Engineer: The target is a cupin domain-containing protein from Endozoicomonas, possibly just one domain of it.

Target sequence: MSESTQSRVFSAGEAIAFWQPEPANGYVELRVSEHSAVASSRFETGIQVVAPGGFVREHQHNDQEELILVFEGEGVALLEGKEYPMCNGTTVYLVPHSRHKFTNTGEGPLKFFWVFMPKGLAEFFARIGRSKQPGDSAPDHFPRPASVKAVERETVFGD

Starting minibinder: NSERSDALRALIAALEQQMAPLRVIARIVAEELDAADDDDDDDDDSRKRNKRLEALALILDEQMRTLDNIQAILKRQLRAQ

Structure prediction before any mutation:
Amino acid sequence: MSESTQSRVFSAGEAIAFWQPEPANGYVELRVSEHSAVASSRFETGIQVVAPGGFVREHQHNDQEELILVFEGEGVALLEGKEYPMCNGTTVYLVPHSRHKFTNTGEGPLKFFWVFMPKGLAEFFARIGRSKQPGDSAPDHFPRPASVKAVERETVFGD
Amino acid sequence: NSERSDALRALIAALEQQMAPLRVIARIVAEELDAADDDDDDDDDSRKRNKRLEALALILDEQMRTLDNIQAILKRQLRAQ
Repeated sequence: MSESTQSRVFSAGEAIAFWQPEPANGYVELRVSEHSAVASSRFETGIQVVAPGGFVREHQHNDQEELILVFEGEGVALLEGKEYPMCNGTTVYLVPHSRHKFTNTGEGPLKFFWVFMPKGLAEFFARIGRSKQPGDSAPDHFPRPASVKAVERETVFGD
Repeated sequence: NSERSDALRALIAALEQQMAPLRVIARIVAEELDAADDDDDDDDDSRKRNKRLEALALILDEQMRTLDNIQAILKRQLRAQ
């Protein structure tokens, strides 16, 4: 339909969002995705905010490339066993099968924009997270759902 | 309106009351799935049980997501009061 192919600007907090479970905590926004008013057949985009003390578990994607631009906070990217600082302006490019982990090492949130090609990451975040509305207080940290391994296999995660 | 706001708060609380026991059940299923991953017994009965546990986990988590989404809608309506 015509809405899914139109150009769009997203302001902070405008997109559909989901609180994330341990260990990343924090939340994601799903911007260009089938969960929002604007979708692409080629890629998805969004924001991830990793809470202080949190991390994105080490993982890899069998079929996808990913671009990440850090725009706030301090962290460390572990890529194929090597550590790289994450700070404002850091860009991470990931090819399929590249194992990676992102750790928030700062006192505030670690925030990055992500592009995922081909799509499937937004579905994962929505299925493991809890709906977040503007103005909501952060929930207590919660565990990953019992179905997480099945969800990973059904979406975009490799071993 | 105080009456509408009180009704929305009651519905939100009722949804949380329903979700809480589902989370407990989901944790138990997760623990059973973790135990199965550590078990070296790989016969047909174990594989069938693990598939059933995963199916249960998927169904349970989908129901909790549905309730969470409804609660989110009600919270949005409450803020609009």

Analyst: Every structure and outcome here is a computed prediction, not a measurement.

Engineer: In round one, would R27Y with R65M hurt the binder's grip on the target?

Analyst: Yes, it is predicted to weaken binding. Each helix loses a positive arginine, to an aromatic ring in helix 1 and a hydrophobic chain in helix 2. Neither design settles into a reliable pose, so contacts can't say why. The starting design remains the reference, our best so far.

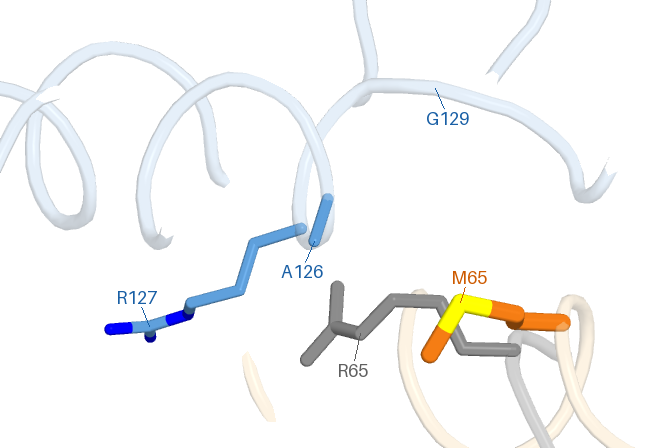
R65M near target A126, R127 and G129, with the old side chain gray, the new one orange and target residues blue. These views use one predicted model apiece and draw its polar contacts as dashes; the text follows the consensus of the predictions, so the two can differ.

Engineer: Briefly, A57V plus R65S and binding?

Analyst: The pair is predicted to impair it. Both sit in helix 2, where valine adds branched bulk and serine removes reach and charge. The binder's placement stays uncertain, and we keep neither.

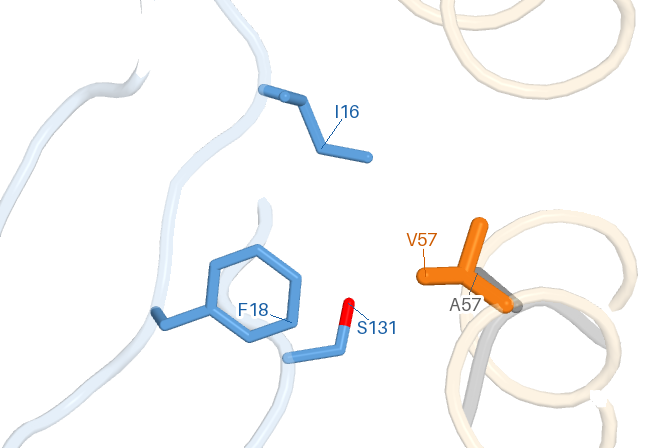
A57V with target I16, F18 and S131, the old binder laid onto the new pose.

Engineer: Your verdict on D34S, D61N and D68P: help, hindrance or neither?

Analyst: A predicted hindrance, so they're dropped. They remove negative charge from both helices, and proline could distort helix 2, but without a trustworthy pose I can't single out a cause.

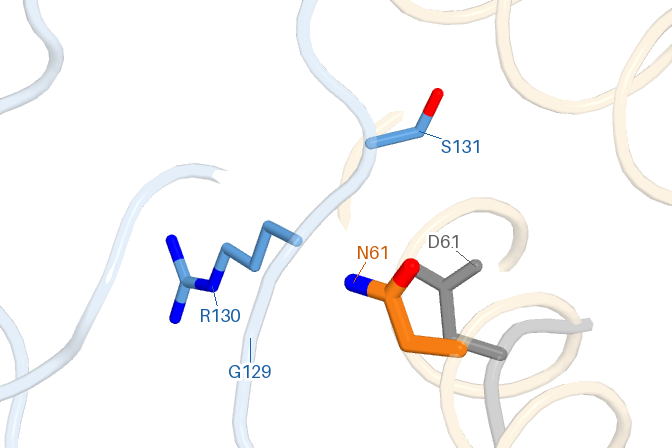
D61N with target G129, R130 and S131, the old binder laid onto the new pose.

Engineer: Where does A36L, L58P and R65K land relative to the reference?

Analyst: About on par in the predictions, so the reference stays. Leucine adds bulk to helix 1, while helix 2 keeps its charge at 65 and gains a proline. A tie between uncertain poses says little about whether that proline is tolerated.

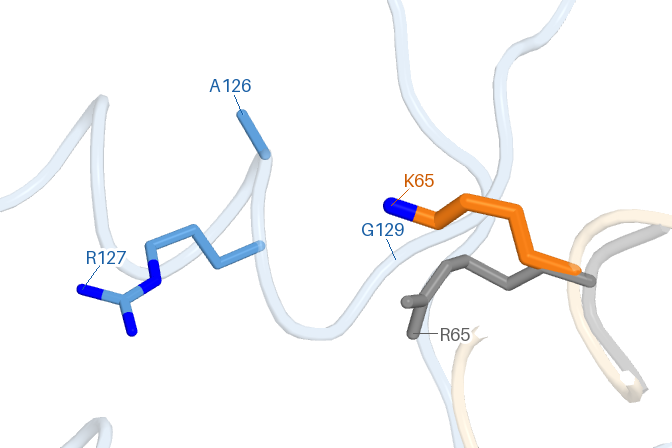
R65K with target A126, R127 and G129, the old binder laid onto the new pose.

Engineer: Would D37K alone hurt the grip?

Analyst: Yes, the modelled binding weakens. This reverses a charge in helix 1, hinting that acid suits the position better, though no partner can be identified yet. D37 stays.

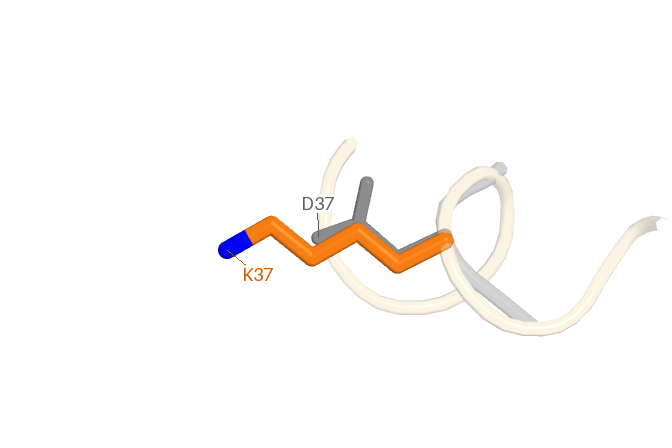
D37K, the old binder laid onto the new pose, with no target residue close enough to draw.

Engineer: What do R23H, L33Y and D61A do to binding?

Analyst: They impair it, as computed. Helix 1 gains rings at 23 and 33, and helix 2 loses a carboxylate. There is still no dependable interface to explain the result, and none carries forward.

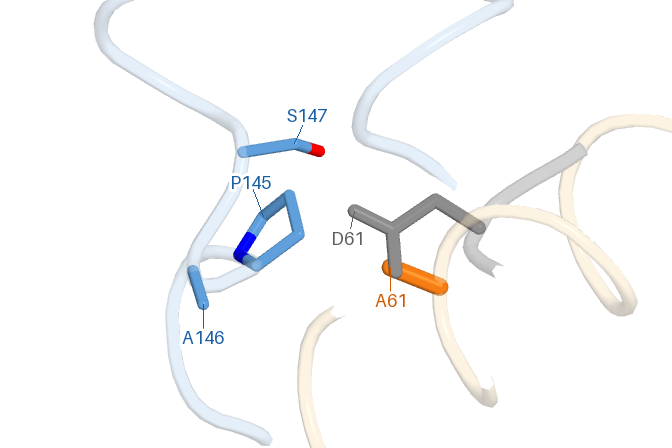
D61A beside target P145, A146 and S147.

Engineer: Are L58F, R65L and D68L a help, a hindrance or neither?

Analyst: A hindrance by prediction, and we leave them behind. They make helix 2 more hydrophobic, but that doesn't give the binder a definite place to dock.

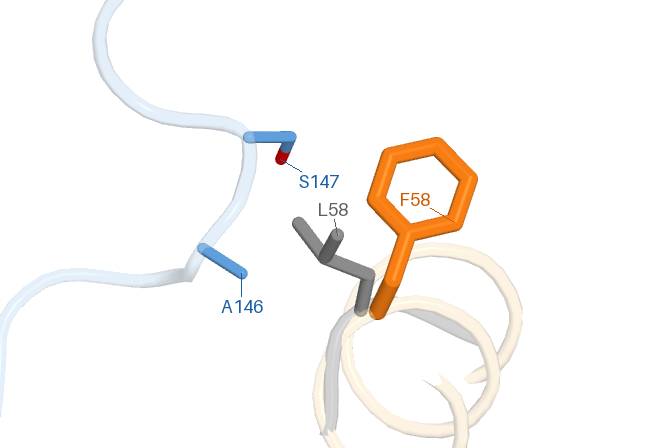
L58F with target A146 and S147, the old binder laid onto the new pose.

Engineer: Where does A30D land?

Analyst: Below the reference in predicted binding. A small, helix-friendly residue in helix 1 becomes a charged one that is costly to bury. With the pose unresolved, the cause is unclear. A30 stays.

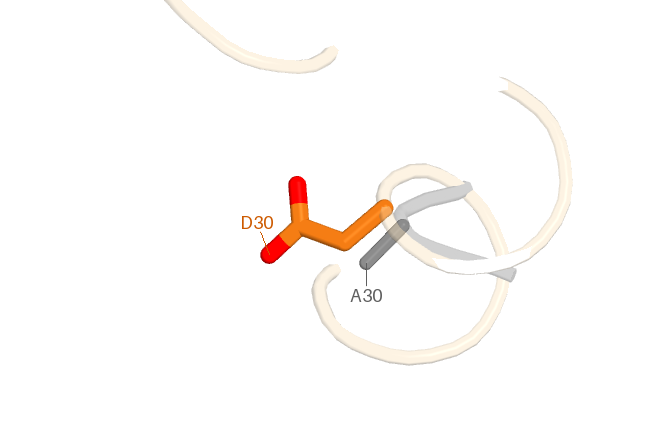
A30D, the old binder laid onto the new pose, with no target residue within drawing range.

Engineer: Would E16T, R23D and D43S together hurt the grip?

Analyst: No, they're predicted to improve it greatly, and this becomes the reference. A credible pose now appears. The binder's D23, in helix 1, forms a salt bridge with target R130 and rests against P143, both in loops. T16, in the same helix, and S43, in the connecting loop, make no lasting target contact.

An arginine at 23 might have been repelled by R130, whereas aspartate complements it. That is an inference, since the swaps came together.

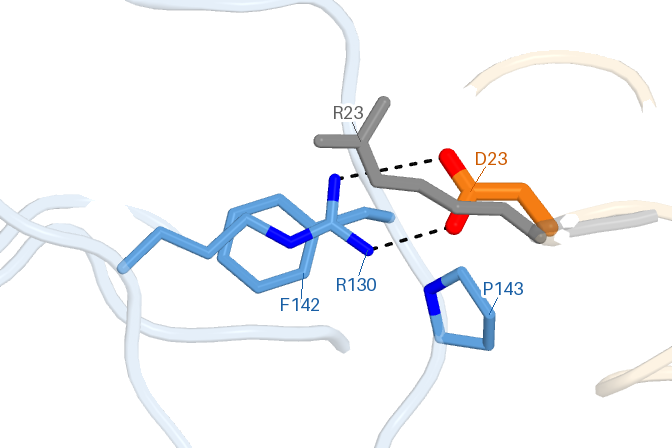
R23D with target R130, F142 and P143, the old binder laid onto the new pose.

Engineer: Briefly, N1G, R4E and D44R?

Analyst: They improve predicted binding and join the reference. Position 1 is at the chain's tip, 4 is in helix 1 and 44 is in helix 2. None holds a target contact before or after, so contacts don't explain the gain. Redistributing charge might stabilize the binder's own helices.

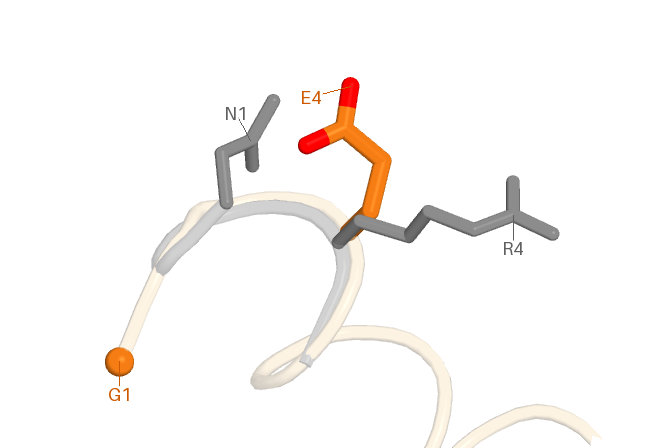
N1G and R4E, the old binder laid onto the new pose, with no target residue near enough to draw.

Engineer: What's your verdict on D23N, A30M and D61S?

Analyst: A major hindrance in the model, so all are rejected. In the reference, D23 pairs with target R130 and leans on P143, and A30 just grazes A146. The binder's D61, in helix 2, nestles against target P145 and A146, hydrogen bonding to the backbone of A146 and S147 and to the S147 side chain.

The variant loses its defined pose. Asparagine can't form a salt bridge, serine may be too short to replace D61's bonds, and methionine may crowd A146. Any of these could contribute.

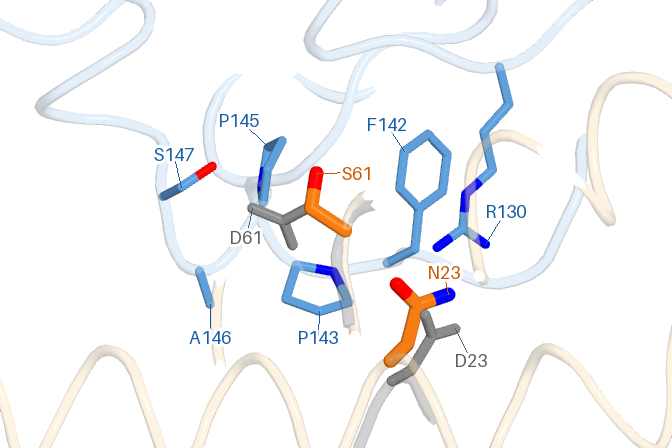
D61S and D23N with target R130, F142, P143, P145, A146 and S147, the variant laid onto the earlier design's pose.

Engineer: Where does R27M land against the reference?

Analyst: Far below it in predicted binding. The binder's R27, in helix 1, lies against target P143 and forms a salt bridge with E22. Methionine preserves the P143 contact but loses the bridge. This lone swap suggests that a long hydrophobic chain isn't enough and the charged tip matters. We keep R27.

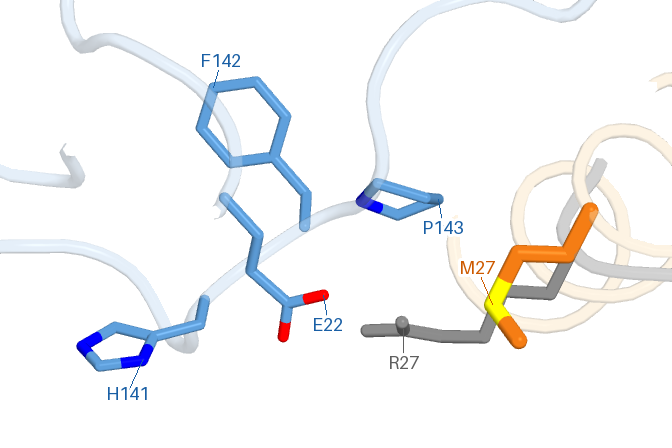
R27M among target E22, H141, F142 and P143.

Engineer: Would D37R hurt the grip?

Analyst: Yes, it's expected to weaken binding sharply. The binder's D37 forms a salt bridge with K149, on a target helix, and with arginine the pose becomes unreliable. Setting one positive charge against another probably trades attraction for repulsion. That also fits D37K, though its pose was uncertain. The aspartate stays.

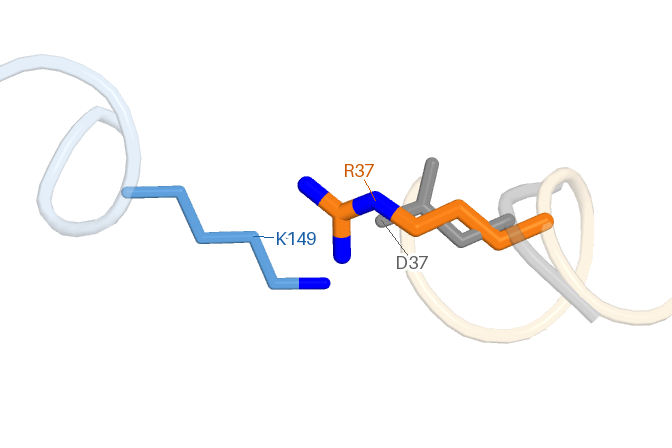
D37R with target K149, the variant laid onto the earlier design's pose.

Engineer: In brief, A26I and binding?

Analyst: It improves the computed binding, and I26 enters the reference. Alanine at this helix 1 position only brushes target P143 and A146, while isoleucine sits firmly against both. The larger hydrocarbon side chain probably fills spare room beside these nonpolar residues. Elsewhere, the binder's A30 now presses on target A146, and its M64 meets R130, so the benefit may extend beyond the swapped site.

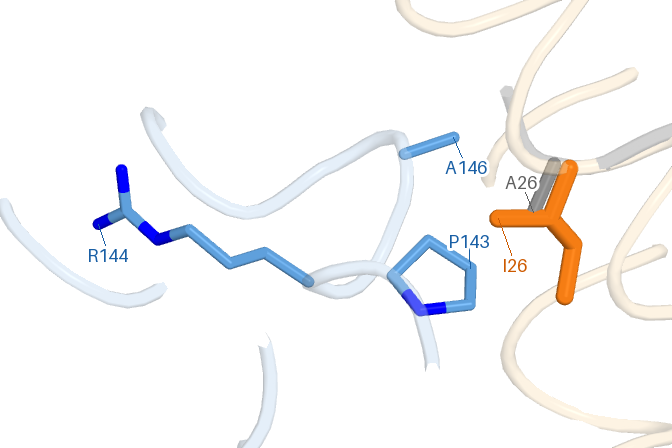
A26I beside target P143, R144 and A146.

Engineer: Is A57L a help, a hindrance or neither?

Analyst: A large predicted hindrance, so it's discarded. The binder's A57, in helix 2, already fits against target A146, and with leucine no convincing pose remains. I infer that there is little room here. The earlier variant containing A57V is consistent with that, but it had another swap and no clear pose.

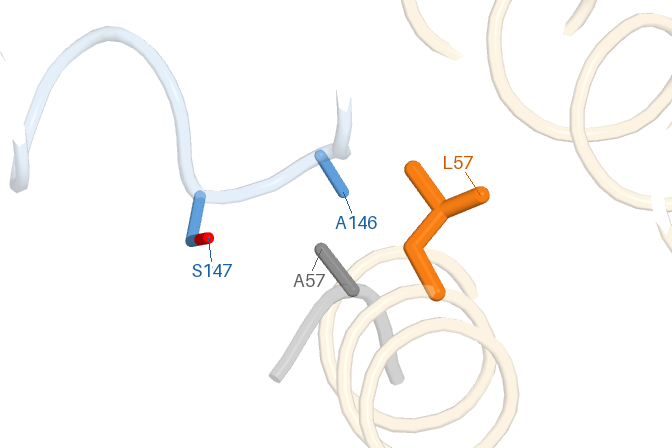
A57L beside target A146 and S147.

Engineer: Where does A30S with A57G land?

Analyst: Above the reference in the predictions, and both carry forward. Each alanine sat against target A146. Now S30 lightly skims R144, P145 and A146, and G57 only just reaches A146. Lighter contact doesn't itself explain the gain. Removing the methyl at 57 may let the target loop settle more comfortably, but I can't separate that from serine's effect.

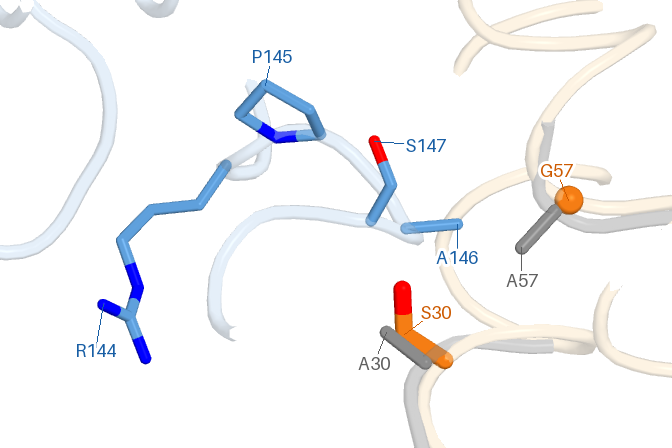
A30S and A57G with target R144, P145, A146 and S147.

Engineer: Which design comes out best overall?

Analyst: That last one. It has a confidently modelled interface and far better predicted binding than the start, carrying N1G, R4E, E16T, R23D, A26I, A30S, D43S, D44R and A57G.

Final sequence: GSEESDALRALIAALTQQMAPLDVIIRIVSEELDAADDDDDDSRDSRKRNKRLEALGLILDEQMRTLDNIQAILKRQLRAQ

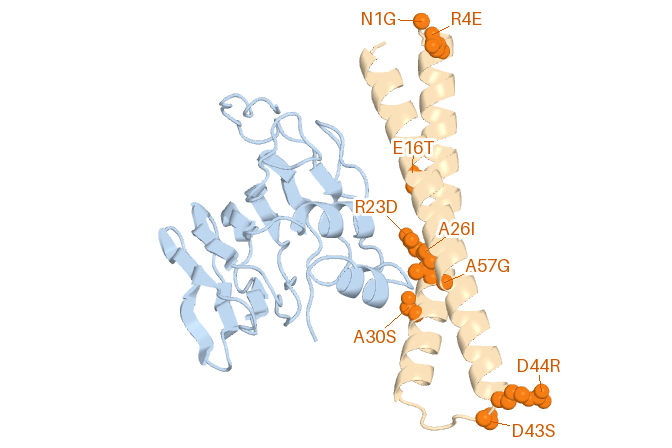
The whole final complex, with the target pale blue, the binder pale orange and side chains that differ from the start as orange spheres.

Engineer: So what does this target want from a binder?

Analyst: The predictions favor matched charges around a close nonpolar fit. On binder helix 1, that means an acid at 23 for target R130, arginine at 27 for E22, and acids at 34 and 37 for K149. Hydrophobic I26 and L33 cover target P143 and A146 respectively, with I26's earlier A146 contact no longer evident in the final model.

On helix 2, D61 supplies hydrogen bonds to target A146 and S147. The binder's M64 and D68 lie against target R130, with D68 also bonding to the S131 backbone, and R65 leans on target R127 and bonds to its backbone. Further along, binder K75 pairs with target D136, both it and R79 touch Q133, and R79 bonds to the P134 backbone. These helix 2 roles rest mainly on the modelled structure, as none was swapped alone.

The predictions also favor small residues at binder positions 30 and 57, beside target A146. They argue against bulk at 57, a positive charge at 37 and losing the charge at 27, and, less certainly, against giving up the acids at 23 and 61.